User: The target is a MazF family transcriptional regulator from Ignavibacteriota: MGAFTSGIVVLIPFPFSDLSQSKVRPALILAETKQNEYVLCQITSKAYSDSQAIEITNEDFQNGGLKKVSYVRTSKLFTGSGELFLSQAGELSNIKFNLIIDQIIQMFSSEKRKS
The starting antibody Fv is: VH: QVQLQESGPGLVQPSQSLSITCTVSGFSLKQYFVHWVRQSPGKGLEWLGVILDDDWEVYNAAFISRLSISKDNSKSQVFFKMNSLQTNDTAIYFCVRSPPLSFSNSYWGQGTLVTVSA VL: DVLMTQTPLSLPVSLGDQASISCRSSQTFQRRYGLRFLEWYLQKPGQSPKLLIYKLSNRFSGVPDRFSGSGSGTDFTLKISRVEAADLGVYYCFQAVVIPLTFGGGTKLEIK

Structure prediction before any mutation:
């Protein structure tokens, strides 16, 4: 059991393409895959014409929050170790988190192969 | 040599806005984060917020509605603005550097006293 | 918010004494993943706070080895094995696990 749970927004360093530097950005924890390892969604300050981005505002947090109106990029999944997290910035409401999970499930369900 | 220096107004009237500039030297704002912390007799040390890469702003929820933090990397300056001041906002305000991959408060400015009085 | 409660508020000592300062968090920090965010600071009169201990027990550069930090769960301790005049001031614990980042209320180390 890791230190962070699903629905929590963490601040995490992301490497630049040159791998010598990183930027700290928010990301949403979707699930713990094993102790202190997680599947996350990228969070951005713009939708970038992403029709699958889900807007979040401070009203969507049950604890903490982000100053900016932000977008959960449900197509931008990645895995990461909790050792890299700088801090917990907030926790989404169950309603908003479930909406995000449902959209990710629908994305994968549409690719399901017929037998 | 790492240095941070706050420059603020000293005296502010109730309901007005506070602006403080933190000028830094000996490091790049592209690589390190600057936090704001204040110290008052009634509340002790209070962390207020930080500005991160790509201008992500993360604030103490108690201040989120009236606080904004910005920076100018080329001028080596971080700007603190807080609206609707009241007398209980009287405090010493510090800018504080954290290292690239943690939120440790390893280097502090000297602080600037802000008094909110009619 | 994670509350950091320090005791005692004031700790009078004689020079050369051992001193022990407690900090209790309102939230349990798991040892492996959360304890790297537990820190101690010293603020001397008229000065800004200075980092003493980071990651629970690591001394910051220039900090004498008479300072030691320890703890687990919700209970954390800073010990000073032989208090010197330069050690007098107010000590703060600090957590960076959850925003807002929070300090303890302070413990004043002073001469009897």
């Amino acid at each position: 059991m890791g230190a962070f749970t699903s629905g929590i927004v963490v601040l995490i360093p992301f490497p630049f393409s040159d791998l010598s530097q990183s930027k700290v950005r928010p990301a949403l924890i979707l699930a713990e895959t094993k102790q202190n390892e997680y599947v996350l969604c990228q969070i951005t300050s713009k939708a970038y014409s992403d029709s699958q981005a889900i807007e979040i505002t401070n009203e969507d947090f049950q604890n903490g929050g982000l100053k900016k109106v932000s977008y959960v990029r449900t197509s931008k999944l990645f895995t990461g170790s909790g050792e890299l997290f700088l801090s917990q910035a907030g926790e989404l409401s169950n309603i908003k988190f479930n909406l995000i999970i449902d959209q990710i499930i629908q994305m994968f369900s549409s690719e399901k192969r017929k037998s | 040599q790492v240095q941070l220096q706050e420059s603020g107004p000293g005296l502010v009237q109730p309901s007005q806005s506070l602006s403080i500039t933190c000028t830094v030297s000996g490091f790049s704002l592209k690589q390190y984060f600057v936090h704001w912390v204040r110290q008052s007799p009634g509340k002790g040390l209070e962390w207020l917020g930080v500005i991160l890469d790509d201008d992500w702003e993360v604030y103490n929820a108690a201040f989120i509605s009236r606080l904004s933090i910005s920076k100018d990397n080329s001028k080596s300056q971080v700007f603190f603005k807080m609206n609707s001041l009241q007398t209980n906002d009287t405090a010493i305000y510090f800018c504080v550097r954290s290292p690239p991959l943690s939120f440790s408060n390893s280097y502090w400015g000297q602080g600037t006293l802000v008094t909110v009085s009619a | 918010d994670v509350l950091m409660t320090q005791t005692p508020l004031s700790l009078p000592v004689s020079l050369g004494d051992q001193a022990s300062i407690s900090c209790r968090s309102s939230q349990t920090f798991q040892r492996r993943y959360g304890l790297r965010f537990l820190e101690w600071y010293l603020q001397k009169p008229g000065q800004s706070p200075k980092l003493l201990i980071y990651k629970l027990s690591n001394r910051f550069s220039g900090v004498p080895d008479r300072f030691s930090g320890s703890g687990s769960g919700t209970d954390f301790t800073l010990k000073i094995s032989r208090v010197e005049a330069a050690d007098l001031g107010v000590y703060y614990c600090f957590q960076a696990v959850v925003i807002p980042l929070t300090f303890g209320g302070g413990t004043k180390l002073e001469i009897k």
Where do they meet?

Advisor: The heavy chain covers target Leu11, Lys23 to Pro26 and the Lys67 loop, while the light chain lies along Gly82 to Ala89 and near the N-terminus. H: and L: mark the antibody's chains, each numbered sequentially; unprefixed residues are the target's. Every structure and binding effect here is computed, not measured.

User: L:Ile99 in CDR-L3 packs against Ser87 and Ala89, its backbone hydrogen-bonded to Gln88. Would you expect L:I99Y to destabilise the complex?

Advisor: Yes, the predicted destabilisation is large. Tyrosine keeps those contacts and reaches Leu11, but hydrogen bonds elsewhere to Val24 and Gly82 disappear. The bulky ring may shift the whole fit.

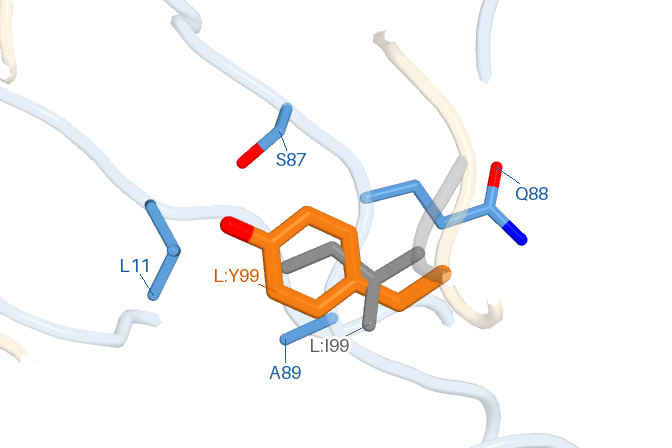
L:I99Y beside target Leu11 and Ser87 to Ala89, with the old side chain gray, the new orange and the target blue. Here and below, any dashes link polar atoms that lie close in one sampled model; some don't hold up in repeat predictions, and the text doesn't count them.

User: H:Phe103 in CDR-H3 rests on Leu11, Leu86 and Ser87; H:Ser102 grazes Leu86, and L:Arg32 grazes Glu83. Does H:S102G + H:F103L + L:R32V + L:I99S make a better or worse binder?

Advisor: A far worse one, by prediction. The first three positions lose target contact, and L:Ser99 no longer packs against Ser87. Reduced hydrophobic packing is a plausible cause, though no substitution is isolated.

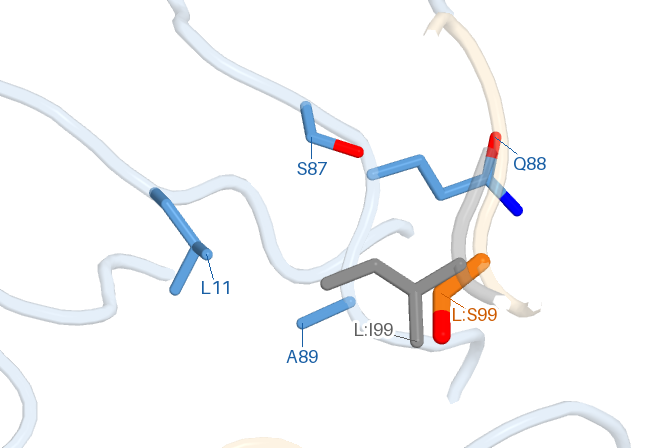
L:I99S with target Leu11, Ser87, Gln88 and Ala89.

User: H:Val58 in CDR-H2 shares Leu11 with H:Phe103. Would H:V58L + H:F103W be a step backward?

Advisor: No, a predicted step forward, and this candidate becomes the incumbent. H:Leu58 keeps Leu11, while H:Trp103 covers Leu11 and Leu86 and hydrogen-bonds to Ser87. The larger side chains may fill this greasy patch better, though their contributions cannot be separated.

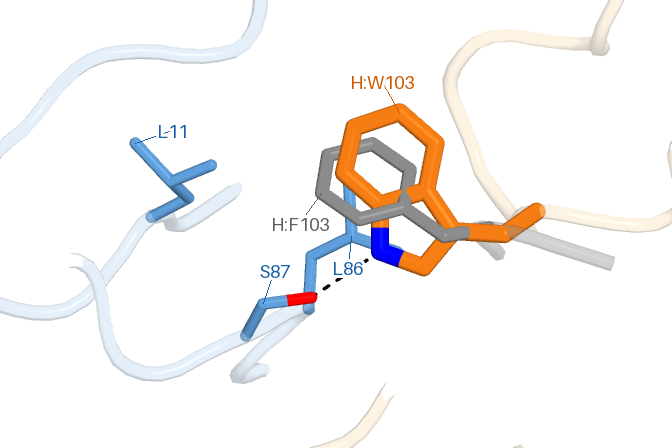
H:F103W with target Leu11, Leu86 and Ser87.

User: In CDR-L1, L:Phe29 brushes Met1, L:Arg32 brushes Glu83, L:Tyr33 lies against Phe4, and L:Arg36 hydrogen-bonds to Phe85's backbone. Does L:F29V + L:R32G + L:Y33K + L:R36F give the target a stronger partner?

Advisor: No, a computed equivalent, so the incumbent stays. Those contacts vanish and L:Gly32 only skims Asn36, but L:Arg31 takes over the Phe85 bond, which may compensate.

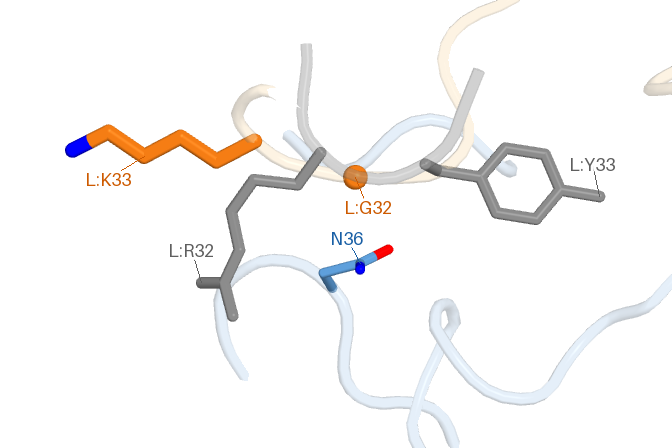
L:Y33K and L:R32G near target Asn36, with the old binder overlaid on the new pose.

User: H:Leu101 in CDR-H3 sits against Pro13. Would H:L101S destabilise the complex?

Advisor: No, stability likely stays the same, and the incumbent is retained. Serine gives up Pro13 and only grazes Leu86, suggesting that the Pro13 contact contributes little.

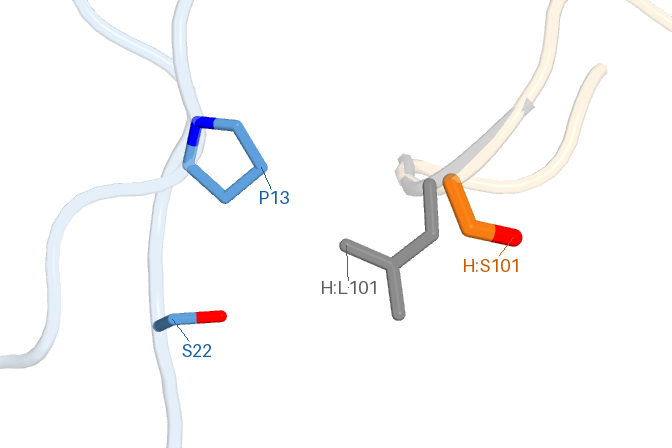
H:L101S with target Pro13 and Ser22.

User: H:Tyr59 in CDR-H2 leans on Lys67. Is the binder better or worse with H:Y59G?

Advisor: Predicted worse, so it is dropped. Glycine loses Lys67, and neighbouring contacts rearrange, with H:Asp55 losing its backbone bond to Lys68. The ring probably supports the lysine's hydrocarbon stem, and glycine may also loosen the loop.

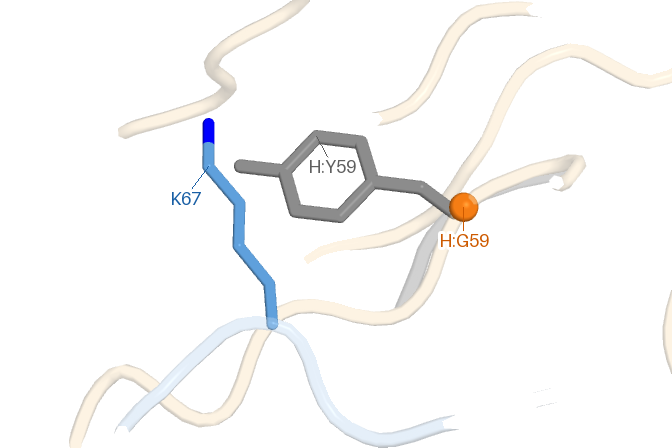
H:Y59G with target Lys67.

User: H:Asn105 has no lasting target contact, L:Arg32 skims Glu83, L:Arg36 bonds to Phe85's backbone, and L:Phe37 touches Leu86. Would H:N105L + L:R32G + L:R36F + L:F37Y be a step backward?

Advisor: No, the prediction is more like standing still, leaving the incumbent in place. Only L:Gly32 touches the target, faintly, at Asn36 and Glu83. The lost CDR-L1 contacts appear dispensable here.

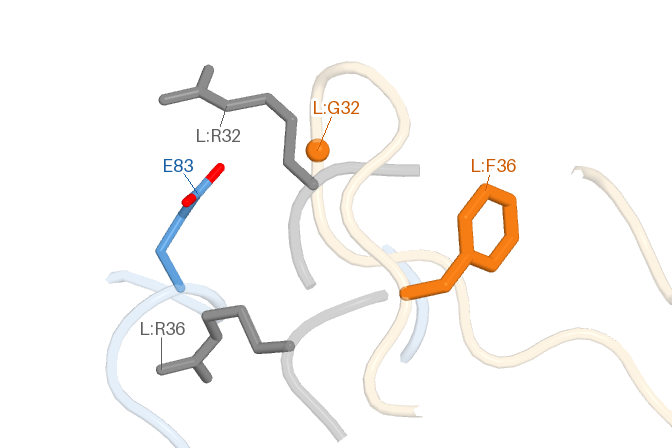
L:R36F and L:R32G near target Glu83, with the old binder overlaid on the new pose.

User: In CDR-H2, H:Asp53 forms a salt bridge with Arg25, and H:Trp56 nestles among Arg25, Pro26, Ile43 to Ser45, Leu66 and Lys68. L:Phe29 brushes Met1, and L:Ala96's backbone bonds to Ser87. Does H:D53H + H:W56F + L:F29L + L:A96I give a stronger partner?

Advisor: No, a weaker one in the model, so it is set aside. H:His53 trades the salt bridge for Lys23 and Val24 contacts, L:Leu29 leaves Met1, and L:Ile96 keeps its bond. H:Phe56 no longer reaches Arg25, Leu66 or Lys68, so the smaller ring is a suspect, though not isolated.

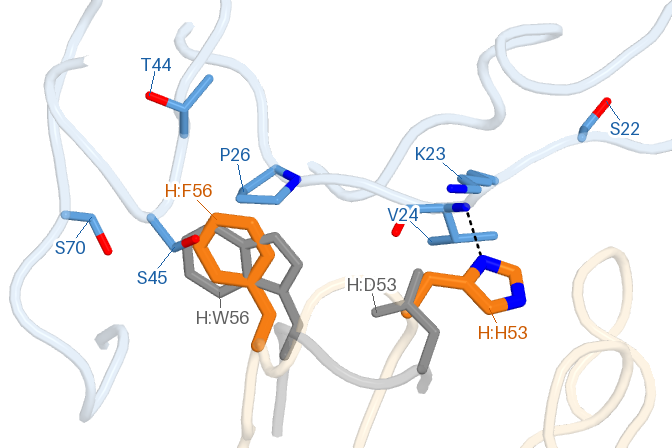
H:W56F and H:D53H with target Ser22 to Val24, Pro26, Thr44, Ser45 and Ser70.

User: H:Glu57, next to H:Trp56, just reaches Lys68. H:Trp103 holds Leu11, Leu86 and Ser87, and L:Ile99 still lines Ser87 to Ala89. Would you expect H:W56I + H:E57D + H:W103F + L:I99L to destabilise the complex?

Advisor: Yes, the computed loss is large, and the incumbent stands. H:Asp57 meets Lys67, H:Phe103 keeps its packing without the hydrogen bond, and L:Leu99 keeps the old contacts. H:Ile56 retains only Arg25 and Pro26, again suggesting that this site needs a broad ring.

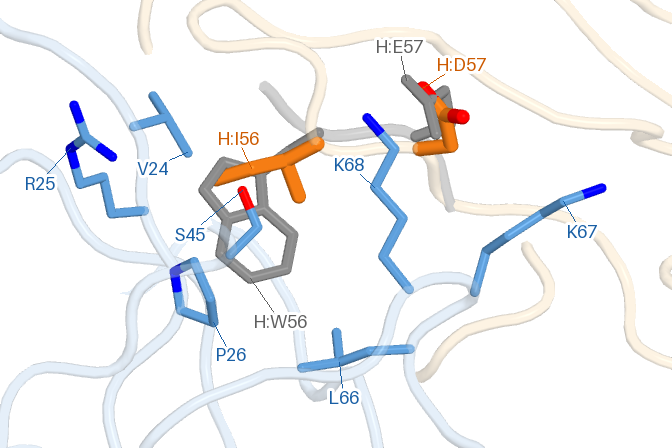
H:W56I and H:E57D with target Val24 to Pro26, Ser45 and Leu66 to Lys68.

User: H:Pro100, in the same loop as H:Trp103, lightly touches Ser22, Val24 and Leu86. Does H:P100T + H:W103D make a better or worse binder?

Advisor: A worse one, as modelled, so it is discarded. Neither new residue holds the target. A carboxylate probably suits the Leu11 and Leu86 surface poorly, and removing proline may also relax the loop.

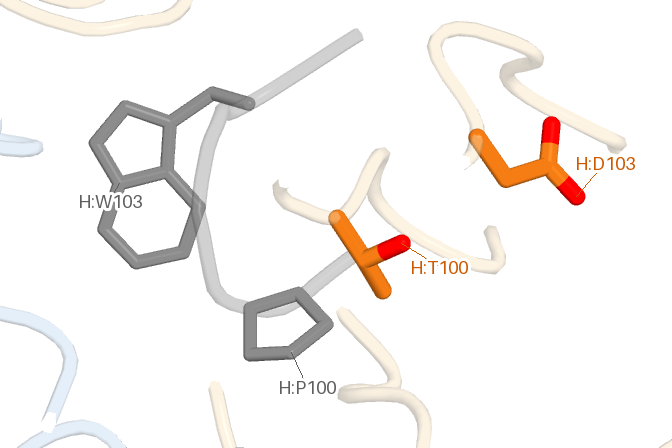
H:W103D and H:P100T, with the old binder overlaid on the new pose and no target residue near enough to draw.

User: H:Asp54 and L:Leu35 have no lasting contact in the incumbent, while H:Trp103 and L:Ala96 both bond to Ser87. Would H:D54E + H:W103M + L:L35H + L:A96D be a step backward?

Advisor: No, a predicted step forward, giving a new incumbent. H:Glu54 reaches Lys23 and takes over the Arg25 salt bridge from H:Asp53. H:Met103 packs only against Leu86, L:His35 stays clear, and L:Asp96 keeps the backbone bond. Glutamate's extra reach may suit this basic patch, but no substitution can be credited alone.

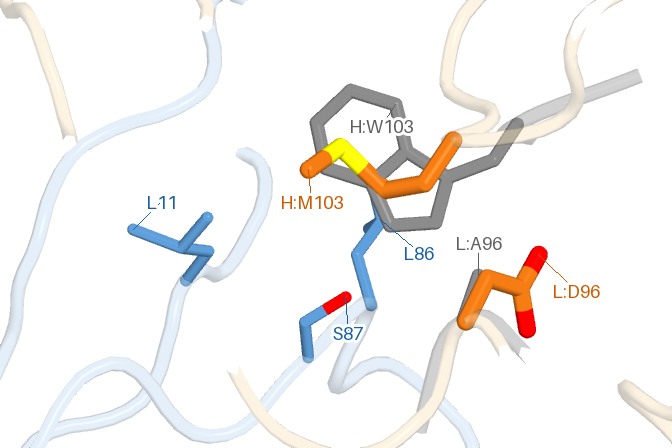
H:W103M and L:A96D with target Leu11, Leu86 and Ser87.

User: L:Val97 in CDR-L3 pairs with Gln88, backbone to backbone. Does L:V97M give the target a stronger partner?

Advisor: Yes, a stronger one by prediction, and it becomes the incumbent. Methionine preserves the pairing and extends to Met1, Gly2 and Phe4, while L:Arg32 gains a salt bridge with Glu32. The longer nonpolar side chain probably helps secure the target's N-terminus.

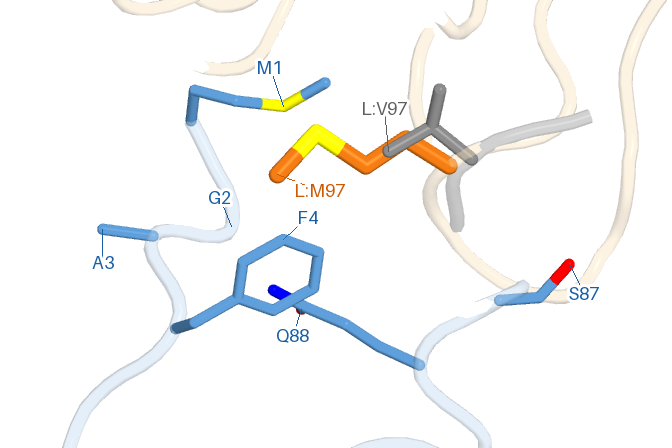
L:V97M with target Met1 to Phe4, Ser87 and Gln88.

User: H:Phe33 in CDR-H1 covers Val24 and Leu86, H:Tyr59 supports Lys67, L:Ile99 packs against Ser87 and Ala89, and L:Leu101 grazes Ser87. Would H:F33Y + H:Y59I + L:I99T + L:L101I destabilise the complex?

Advisor: Yes, it is likely destabilised, so the incumbent stays. H:Tyr33 bonds to Val24's backbone but leaves Leu86, H:Ile59 hardly reaches Lys67, and L:Ile101 loses contact. L:Thr99 exchanges packing for hydrogen bonds to the Gln88 and Ala89 backbone. The added polar contacts apparently fail to repay the lost packing.

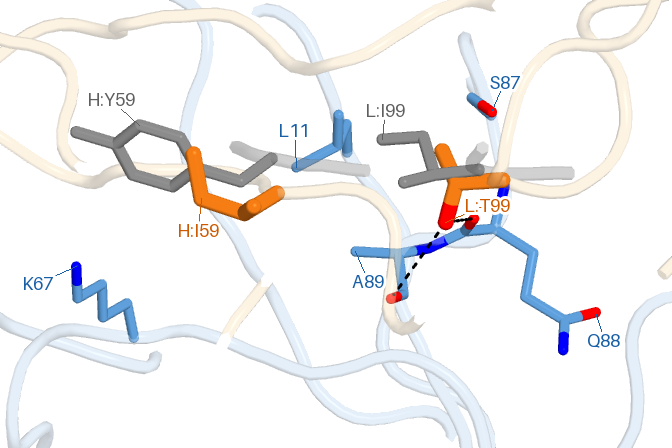
L:I99T and H:Y59I with target Leu11, Lys67 and Ser87 to Ala89.

User: L:Arg31 in CDR-L1 makes no lasting contact. Is the binder better or worse with L:R31H?

Advisor: Neither; predicted binding stays comparable, and it is not adopted. Histidine settles against Phe4, but L:Arg36 loses a salt bridge with Glu83, and packing on Met1 and Val24 thins, perhaps cancelling the gain.

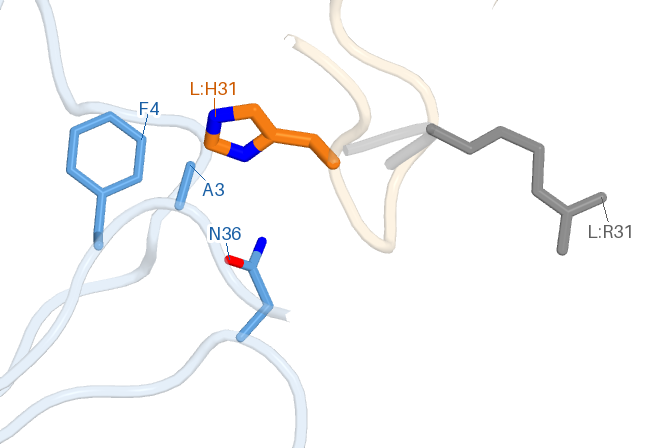
L:R31H near target Ala3, Phe4 and Asn36, with the old binder overlaid on the new pose.

User: Which design is best overall?

Advisor: The incumbent carrying H:D54E + H:V58L + H:F103M + L:L35H + L:A96D + L:V97M, predicted to bind far better than the start, with a confidently modelled interface: VH: QVQLQESGPGLVQPSQSLSITCTVSGFSLKQYFVHWVRQSPGKGLEWLGVILDEDWELYNAAFISRLSISKDNSKSQVFFKMNSLQTNDTAIYFCVRSPPLSMSNSYWGQGTLVTVSA VL: DVLMTQTPLSLPVSLGDQASISCRSSQTFQRRYGHRFLEWYLQKPGQSPKLLIYKLSNRFSGVPDRFSGSGSGTDFTLKISRVEAADLGVYYCFQDMVIPLTFGGGTKLEIK

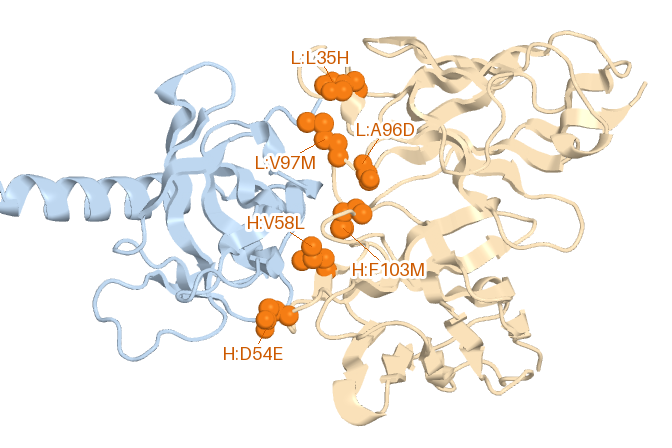
The whole final complex, target pale blue and binder pale orange, with side chains that differ from the start as orange spheres.

User: What does this target want from a binder?

Advisor: The predictions favor well-fitted hydrophobic packing around a CDR-L3 backbone paired with Gln88. They favor L:Met97 reaching the N-terminus, H:Tyr59 against Lys67, and L:Ile99 against Ser87 and Ala89. Every candidate replacing that isoleucine fares worse, though only tyrosine is tested alone.

Combined substitutions give less certain support to the broad H:Trp56 ring between Pro26 and Ser45, tryptophan or methionine at H:103 over Leu86, H:Leu58 on Leu11, and acidic CDR-H2 residues facing Lys23 and Arg25. H:101 and much of CDR-L1 appear tolerant.

The predictions argue against shrinking H:56 or H:59, putting a charge at H:103, crowding L:99 with a ring, or trading snug packing for extra hydrogen bonds.